A binder for the Hpt domain-containing protein from Treponema sp. faced a mixed chemical problem. The mostly helical site combined phenylalanine rings, which favor burial against nonpolar side chains, with charged and polar groups, which are costly to bury without a partner.

Target sequence: MTISDAIQKLMPKPEETLERFSGNQEFLEMFVRKFPEDETIPAVREACQGDDWQKILAAVHTLKGTSGNFGFEALFNACSTVVTAIRAQDYDGARANIPNVLSELDTVCNILAQVE

The starting design, a 73-residue minibinder: SNEEKEKEVVQKVIKLFEEYRNGEISAEELMRELRELKEENKDNEEVSDYLSFLFRMIMAYLRDEEDDDDDDD

Folding the sequences together gives this model.
């Protein structure tokens, strides 16, 4: 699929995302292609296998910010749910929602892997 | 405003990256300028966070170019 097709699948509000890149479509496209290689991704996967809630919070919070910058709303919302639960000390709720973070992360990475 | 500051910073990052891609500056000069920009904005959390995001994306781009030279696994 084209990068334009992937953006339409991943970004419900692509005009808002483009504004964060100063209206530069080329830079948006180049940088979103690099999302699957972001060091945040292995950090989230590793942290989420353990029980260190501060480590999980730090990793998922960074992924939340990155998802927001690209406009990946489903991944952003999944990350936000886990961050909110950890901050409320609802660790059972956080653990229950981590699979959704990992599933949405995989969805984004798999779509971007099909580009070109 | 913070919104205007973010736009200024993003435009500067884009310009530096274009200069690198056009061969006007080296990867080392690009990284030096980006680190300087991050230091200048370290007290603005929103701008600093966005710069860290752009920094990671640019680092990923640069790493791919170096991996063609068998530099790192």
């Amino acid at each position: 699929m084209t990068i334009s097709d992937a953006i339409q699948k991943l970004m419900p509000k692509p005009e808002e995302t483009l504004e964060r890149f100063s209206g530069n479509q080329e830079f948006l496209e180049m940088f979103v292609r690099k999302f699957p290689e972001d060091e945040t991704i292995p950090a989230v996967r590793e942290a989420c296998q353990g029980d260190d809630w501060q480590k999980i919070l730090a990793a998922v919070h960074t992924l939340k910010g990155t998802s927001g910058n690209f406009g990946f709303e489903a991944l952003f919302n999944a990350c936000s749910t886990v961050v909110t639960a950890i901050r409320a000390q609802d660790y059972d709720g956080a653990r229950a929602n981590i699979p959704n973070v990992l599933s949405e992360l995989d969805t984004v990475c798999n779509i971007l892997a099909q580009v070109e | 405003s913070n919104e205007e500051k973010e736009k200024e910073v993003v435009q500067k990052v884009i310009k530096l990256f274009e200069e690198y891609r056009n061969g006007e500056i080296s990867a080392e000069e690009l990284m030096r300028e980006l680190r300087e920009l991050k230091e200048e904005n370290k007290d603005n959390e929103e701008v600093s966070d966005y710069l860290s995001f752009l920094f990671r994306m640019i680092m990923a781009y640069l790493r791919d170019e170096e991996d063609d030279d068998d530099d790192d696994d």

The binder's first helix lay against target F21, F27, M30 and F31, while its third reached F31, F70 and the charged stretch from K34 to E39. Each round altered the best design so far, called the reference. Binding was never measured, and every structure and outcome here is a computed prediction.

## Round 1: R56Q

Binder R56, in the third helix, formed a salt bridge with target D38 and a hydrogen bond to T66. Computationally, the binder carrying R56Q bound less well than the reference. Glutamine kept no stable contact, probably because it lacked arginine's reach and charge. R56 stayed.

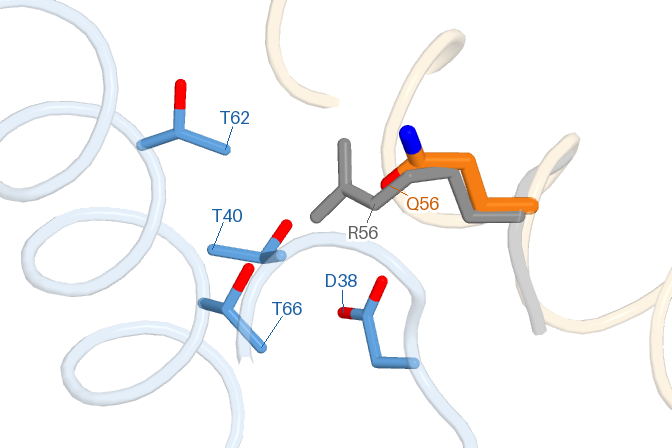
R56Q near target D38, T40, T62 and T66, with the old side chain gray, the new one orange and target residues blue. Each close-up shows one of several predicted models, with close polar atoms joined by dashes; some don't hold up in repeat predictions, and the text doesn't count them.

## Round 2: Q11D

Binder Q11, in the first helix, only grazed target S22. For the Q11D variant, predicted binding held about steady. Aspartate hydrogen-bonded to S22, but such a peripheral bond may merely have replaced one to water. The change was not kept.

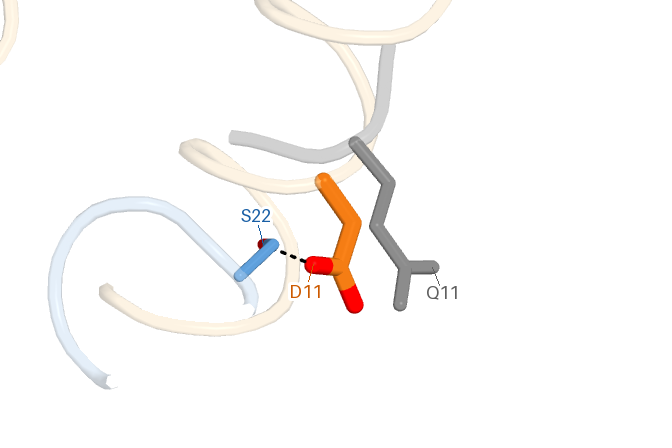
Q11D beside target S22.

## Round 3: M57N

Binder M57, in the third helix, nestled among target F31, K34, D38 and F70. With M57N built in, the target was predicted to find the binder a looser partner. Asparagine reached only F31, and binder R56 and A60 also lost packing. A short, polar side chain apparently left this pocket underfilled, so M57 was retained.

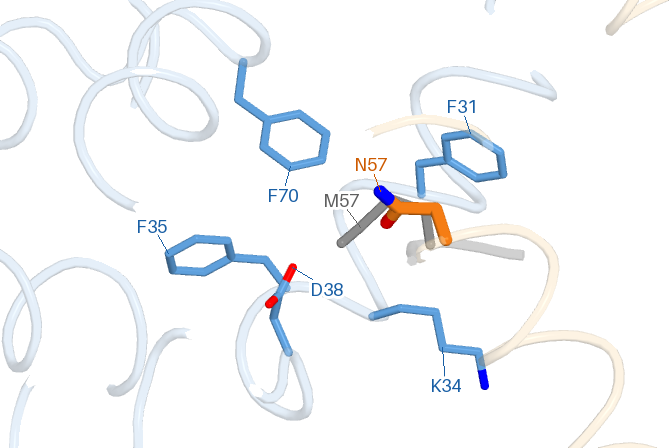
M57N with target F31, K34, F35, D38 and F70.

## Round 4: M57Y

The same methionine, lying between the target's rings and its K34 and D38, was next changed to tyrosine. Computationally, the M57Y binder compared favorably with the reference. Y57 kept methionine's partners, added F35 and hydrogen-bonded to D38, although some packing elsewhere was lost. The larger ring probably filled the aromatic pocket more completely. This design became the reference.

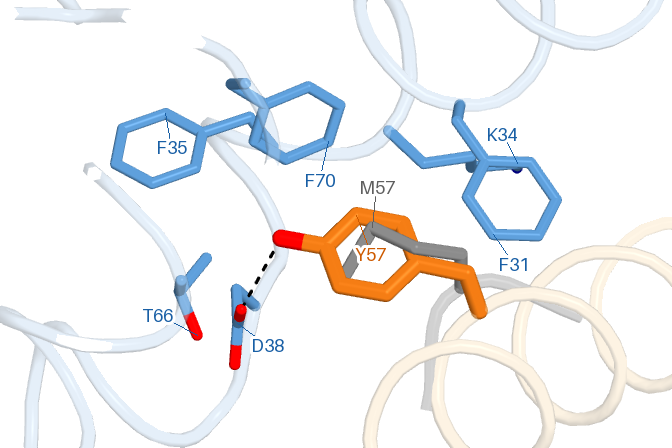
M57Y with target F31, K34, F35, D38, T66 and F70.

## Round 5: K7R

Binder K7, early in the first helix, formed a salt bridge with target E19. The predicted strength of binding persisted in the K7R variant. Arginine found no lasting partner, suggesting that the original ion pair had contributed little. K7 stayed.

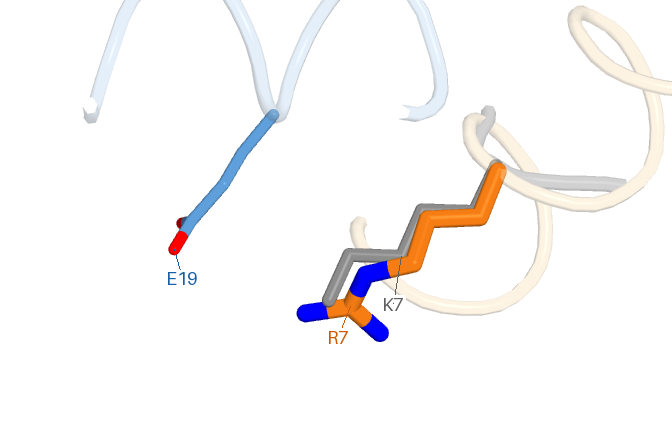
K7R near target E19.

## Round 6: A60S

Binder A60, one helical turn beyond Y57, just brushed target K34. With A60S, the target was expected to gain neither a tighter nor a looser partner. Serine skimmed K34 and E37, apparently too small to engage either, and was not adopted.

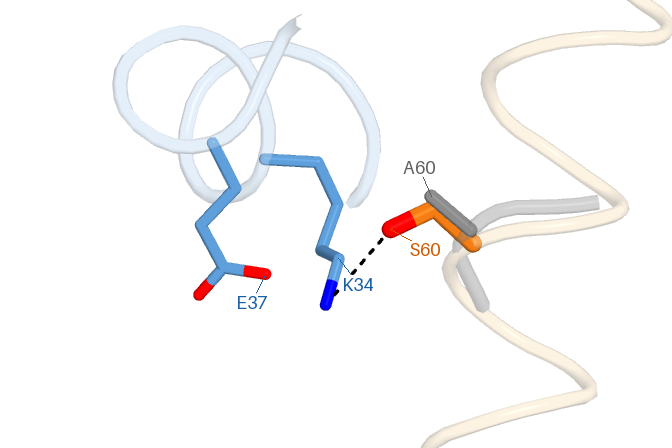
A60S near target K34 and E37.

## Round 7: F17L

Binder F17, in the first helix, rested on target F27 and M30. In the model, the binder carrying F17L bound less favorably than the reference. Leucine touched the same residues, while binder E18 lost a hydrogen bond to target N24. These contacts did not clearly explain the decline. F17 was retained.

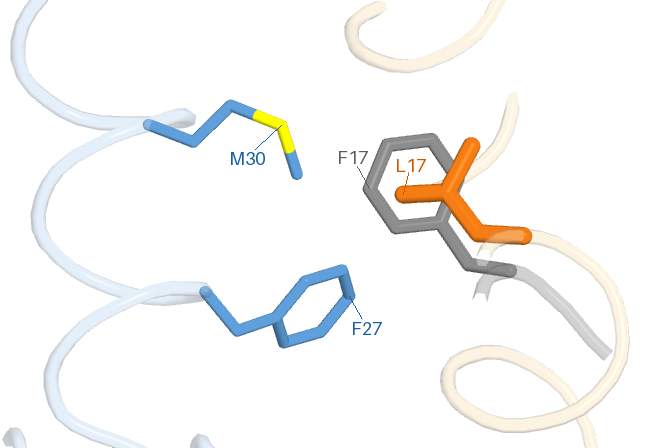
F17L against target F27 and M30.

## Round 8: A60I

Binder A60, with its marginal contact to target K34, was changed to isoleucine. For the A60I variant, predicted binding grew stronger. I60 packed against K34, E37 and D38, and binder R63 gained a salt bridge to target E39. Charged side chains have nonpolar stems, which isoleucine could plausibly cover where alanine and serine fell short. The new reference carried Y57 and I60.

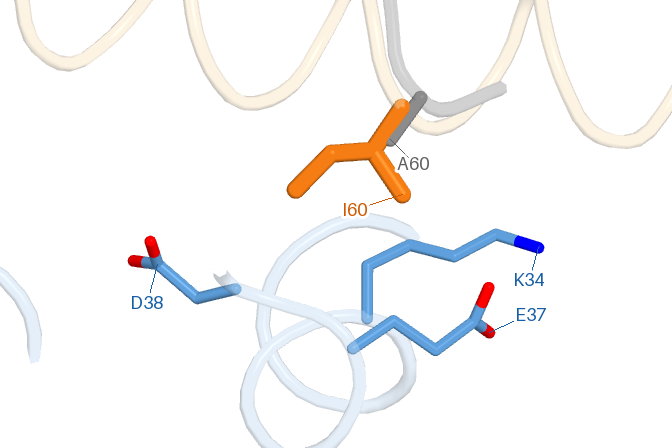
A60I with target K34, E37 and D38.

## Round 9: I14F and Y57M

Binder I14, in the first helix, touched target F27, while Y57 contacted F31, K34, F35, D38, T66 and F70. With I14F and Y57M together, the target was predicted to hold the binder about as tightly as before. F14 spread across F21, N24, F27 and F31, whereas M57 kept only F31, D38 and F70. A gain at 14 may have offset a loss at 57, but I14F was never tested alone. Neither change was kept.

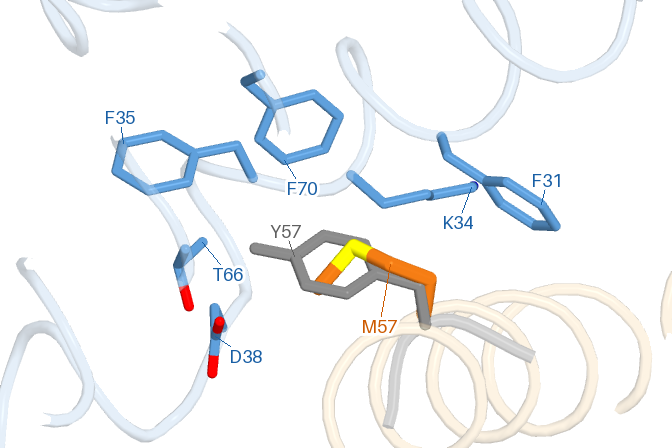
Y57M with target F31, K34, F35, D38, T66 and F70.

## Round 10: Q11D

Q11D was tried again, now in a binder with Y57 and I60, where Q11 still grazed target S22. Computationally, the variant bound comparably to the reference. The hydrogen bond to S22 reappeared, again without evident benefit, and binder E18 came near the like-charged target E26. Q11 stayed.

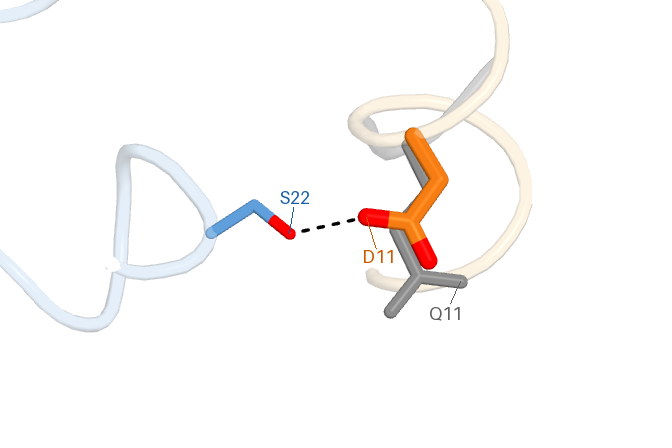
Q11D next to target S22.

## Round 11: Q11M

The same glutamine, at the fringe of target S22, was changed to methionine. For Q11M, the computed strength of binding remained much the same. Methionine also made only glancing contact, so this position seemed too peripheral for its chemistry to matter. The reference stood.

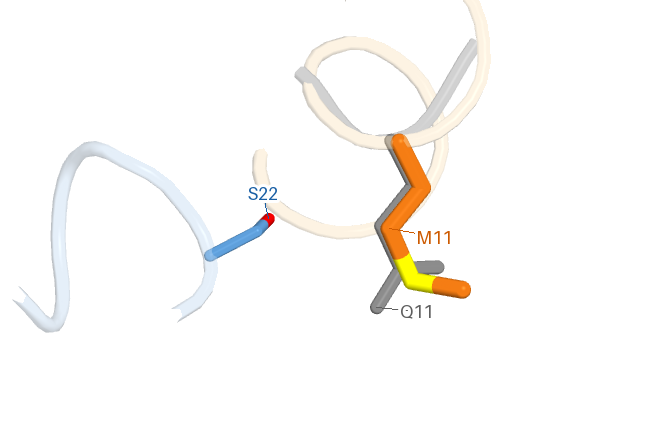
Q11M beside target S22.

## Round 12: F53H

Binder F53, in the third helix, packed against target F21, T66, N69 and F70. F53H was predicted to give the target a looser partner. Histidine lost F21 while keeping the others. Its smaller, more polar ring was probably a poorer match for the target's phenylalanines, and F53 was retained.

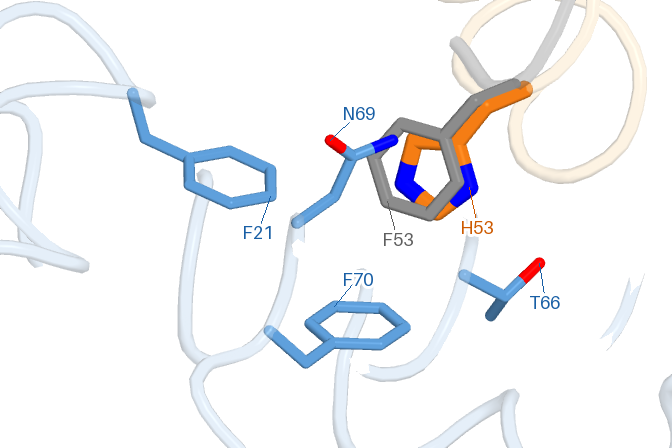
F53H with target F21, T66, N69 and F70.

## Round 13: Y57R and R63Q

Binder Y57 occupied the aromatic pocket, and R63, farther along the third helix, formed salt bridges with target E37 and E39. Computationally, the binder carrying Y57R and R63Q compared unfavorably with the reference. R57 paired with D38 and touched F31 and F70 but lost K34, F35 and T66, while Q63 had no persistent contact. Either the reduced packing or the lost ion pairs could have been responsible. Both changes were dropped.

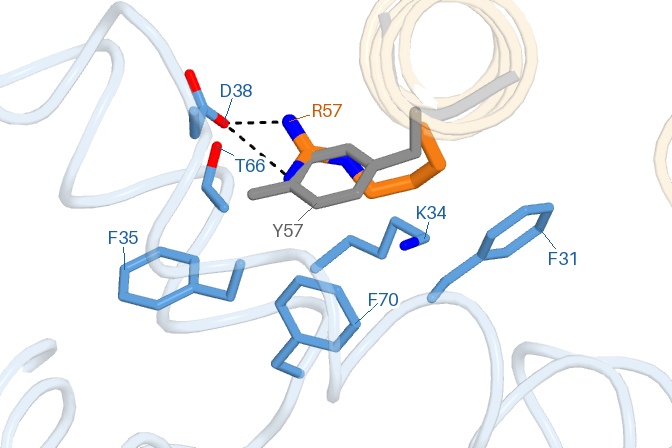
Y57R with target F31, K34, F35, D38, T66 and F70.

## Round 14: R56M and I58E

Binder R56 bonded to target D38 and T66, and nearby I58 lay against F31. For the variant with R56M and I58E, predicted binding fell sharply. The model could not place this binder reliably, so no new contacts could be read. Removing the charge beside D38 and introducing one beside F31 were both plausible causes. Neither change was carried forward.

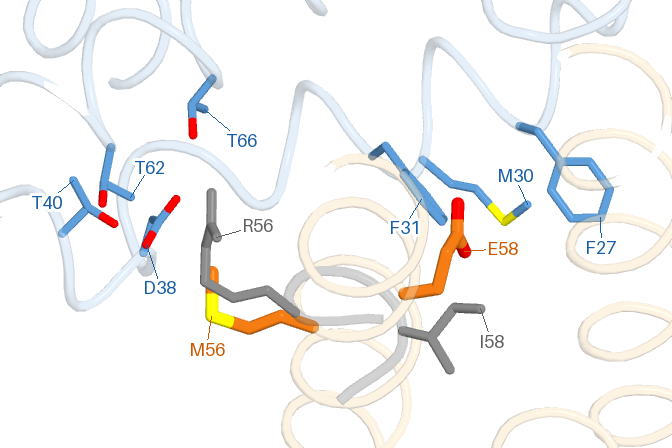
R56M and I58E laid onto the earlier design's pose, near target F27, M30, F31, D38, T40, T62 and T66.

## Round 15: Y57F

Besides packing in the pocket, binder Y57 hydrogen-bonded to target D38. With Y57F, the target was expected to find an essentially unchanged partner. Phenylalanine kept all the packing without that bond, implying that the ring mattered more than the hydroxyl. Y57 stayed.

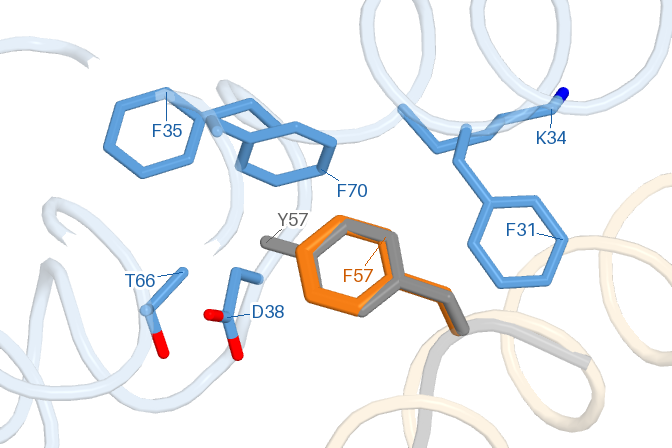
Y57F with target F31, K34, F35, D38, T66 and F70.

## Round 16: F17N and Y50F

Binder F17 touched target F27 and M30. Y50, in the third helix, packed against R20 and N69 and hydrogen-bonded to the R20 backbone. Computationally, the binder carrying F17N and Y50F bound about as well as the reference. N17 retained only F27, and F50 kept its packing but lost the bond. The contacts did not explain why this pair was tolerated when F17L had not been. Neither change was adopted.

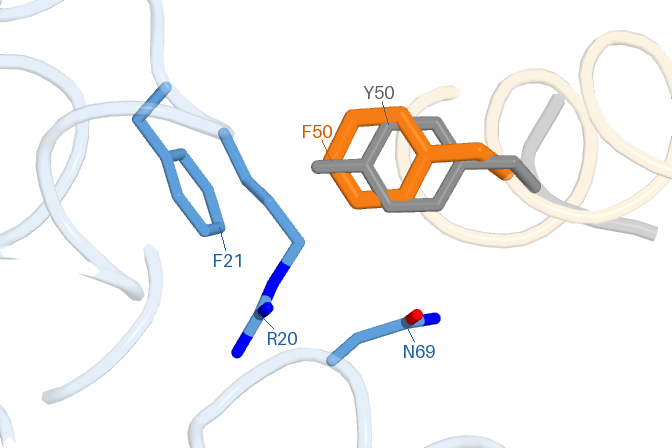
Y50F with target R20, F21 and N69.

## Round 17: Y57V

Binder Y57, which spanned the pocket from target F31 to F70, was changed to valine. Predicted binding shrank greatly for the Y57V variant. Valine reached only F31 and K34. Together with M57N, this suggested that the pocket needed size as well as nonpolar character. Y57 was retained.

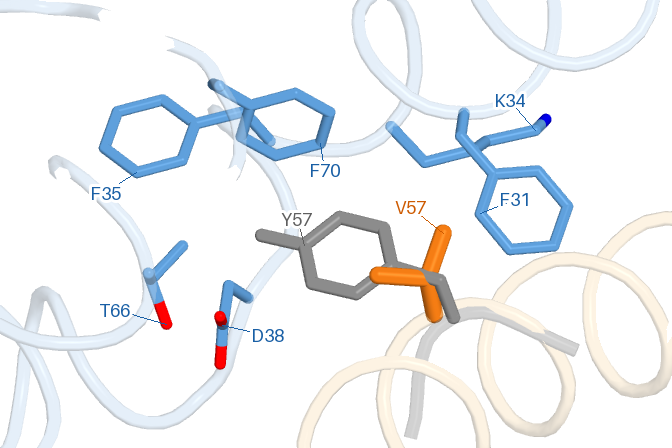
Y57V with target F31, K34, F35, D38, T66 and F70.

## Round 18: F17D and F53Y

Binder F17 lay on target F27 and M30, and F53 on F21, T66, N69 and F70. With F17D and F53Y, the target was predicted to find a much looser partner. D17 lost M30, while Y53 exchanged T66 for F31. A carboxylate against F27 or a hydroxyl among the rings could have been costly to bury, but the effects could not be separated. The reference stood.

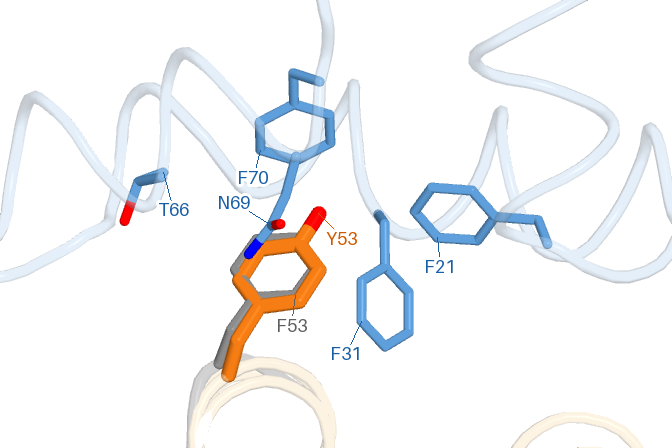
F53Y with target F21, F31, T66, N69 and F70.

## Round 19: Y50R and Y61V

Binder Y50 contacted target R20 and N69, while Y61, farther along the same helix, only brushed M30 and K34. Computationally, the binder carrying Y50R and Y61V bound more favorably than the reference. R50 hydrogen-bonded to N69 and packed against R20 despite their like charges, and V61 settled against M30 and K34. Binder R56 also gained a hydrogen bond to target T40, although R21 lost its salt bridge to target E26. The third helix may have seated better, but neither change could be credited alone. Both were kept.

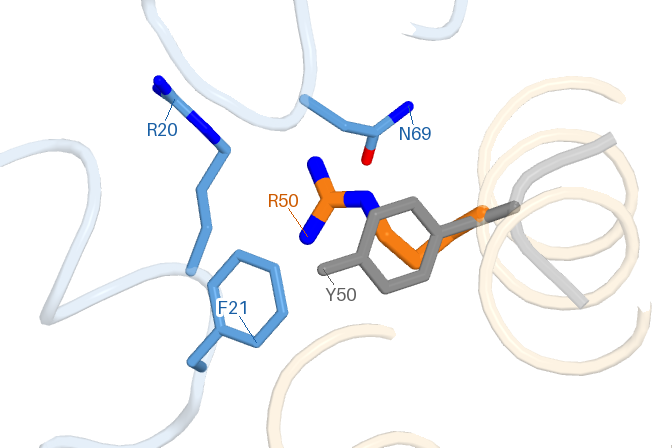
Y50R with target R20, F21 and N69.

## The resulting design

The best design overall: SNEEKEKEVVQKVIKLFEEYRNGEISAEELMRELRELKEENKDNEEVSDRLSFLFRYIMIVLRDEEDDDDDDD

It carried Y50R, M57Y, A60I and Y61V, all in the third helix. It was predicted to bind far better than the starting design, with a confidently modelled interface.

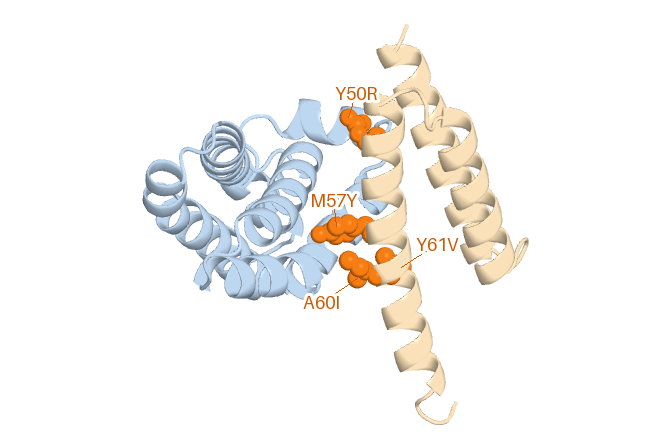
The final complex, with the target pale blue, the binder pale orange and side chains that differ from the start as orange spheres.

## What the target wanted

The predictions favored a third helix that filled the target's aromatic surface. Binder position 57 did best with a large ring, tyrosine or phenylalanine, and position 53 with phenylalanine. Around this core, they favored arginine at 56 to reach target D38 and T66, and isoleucine at 60 against K34 and D38. R50 and V61 were supported only as a pair, and I58 and R63 only by the losses in double variants that replaced them.

In the first helix, V10, I14 and F17 covered target F21, F27 and M30. Phenylalanine was the safest choice at 17, though the evidence was mixed, and changes at 7 and 11 made little difference. The predictions argued against short side chains at 57, histidine at 53 and loss of the arginine at 56, and, less certainly, against acidic residues at 17 or 58, facing the target's rings.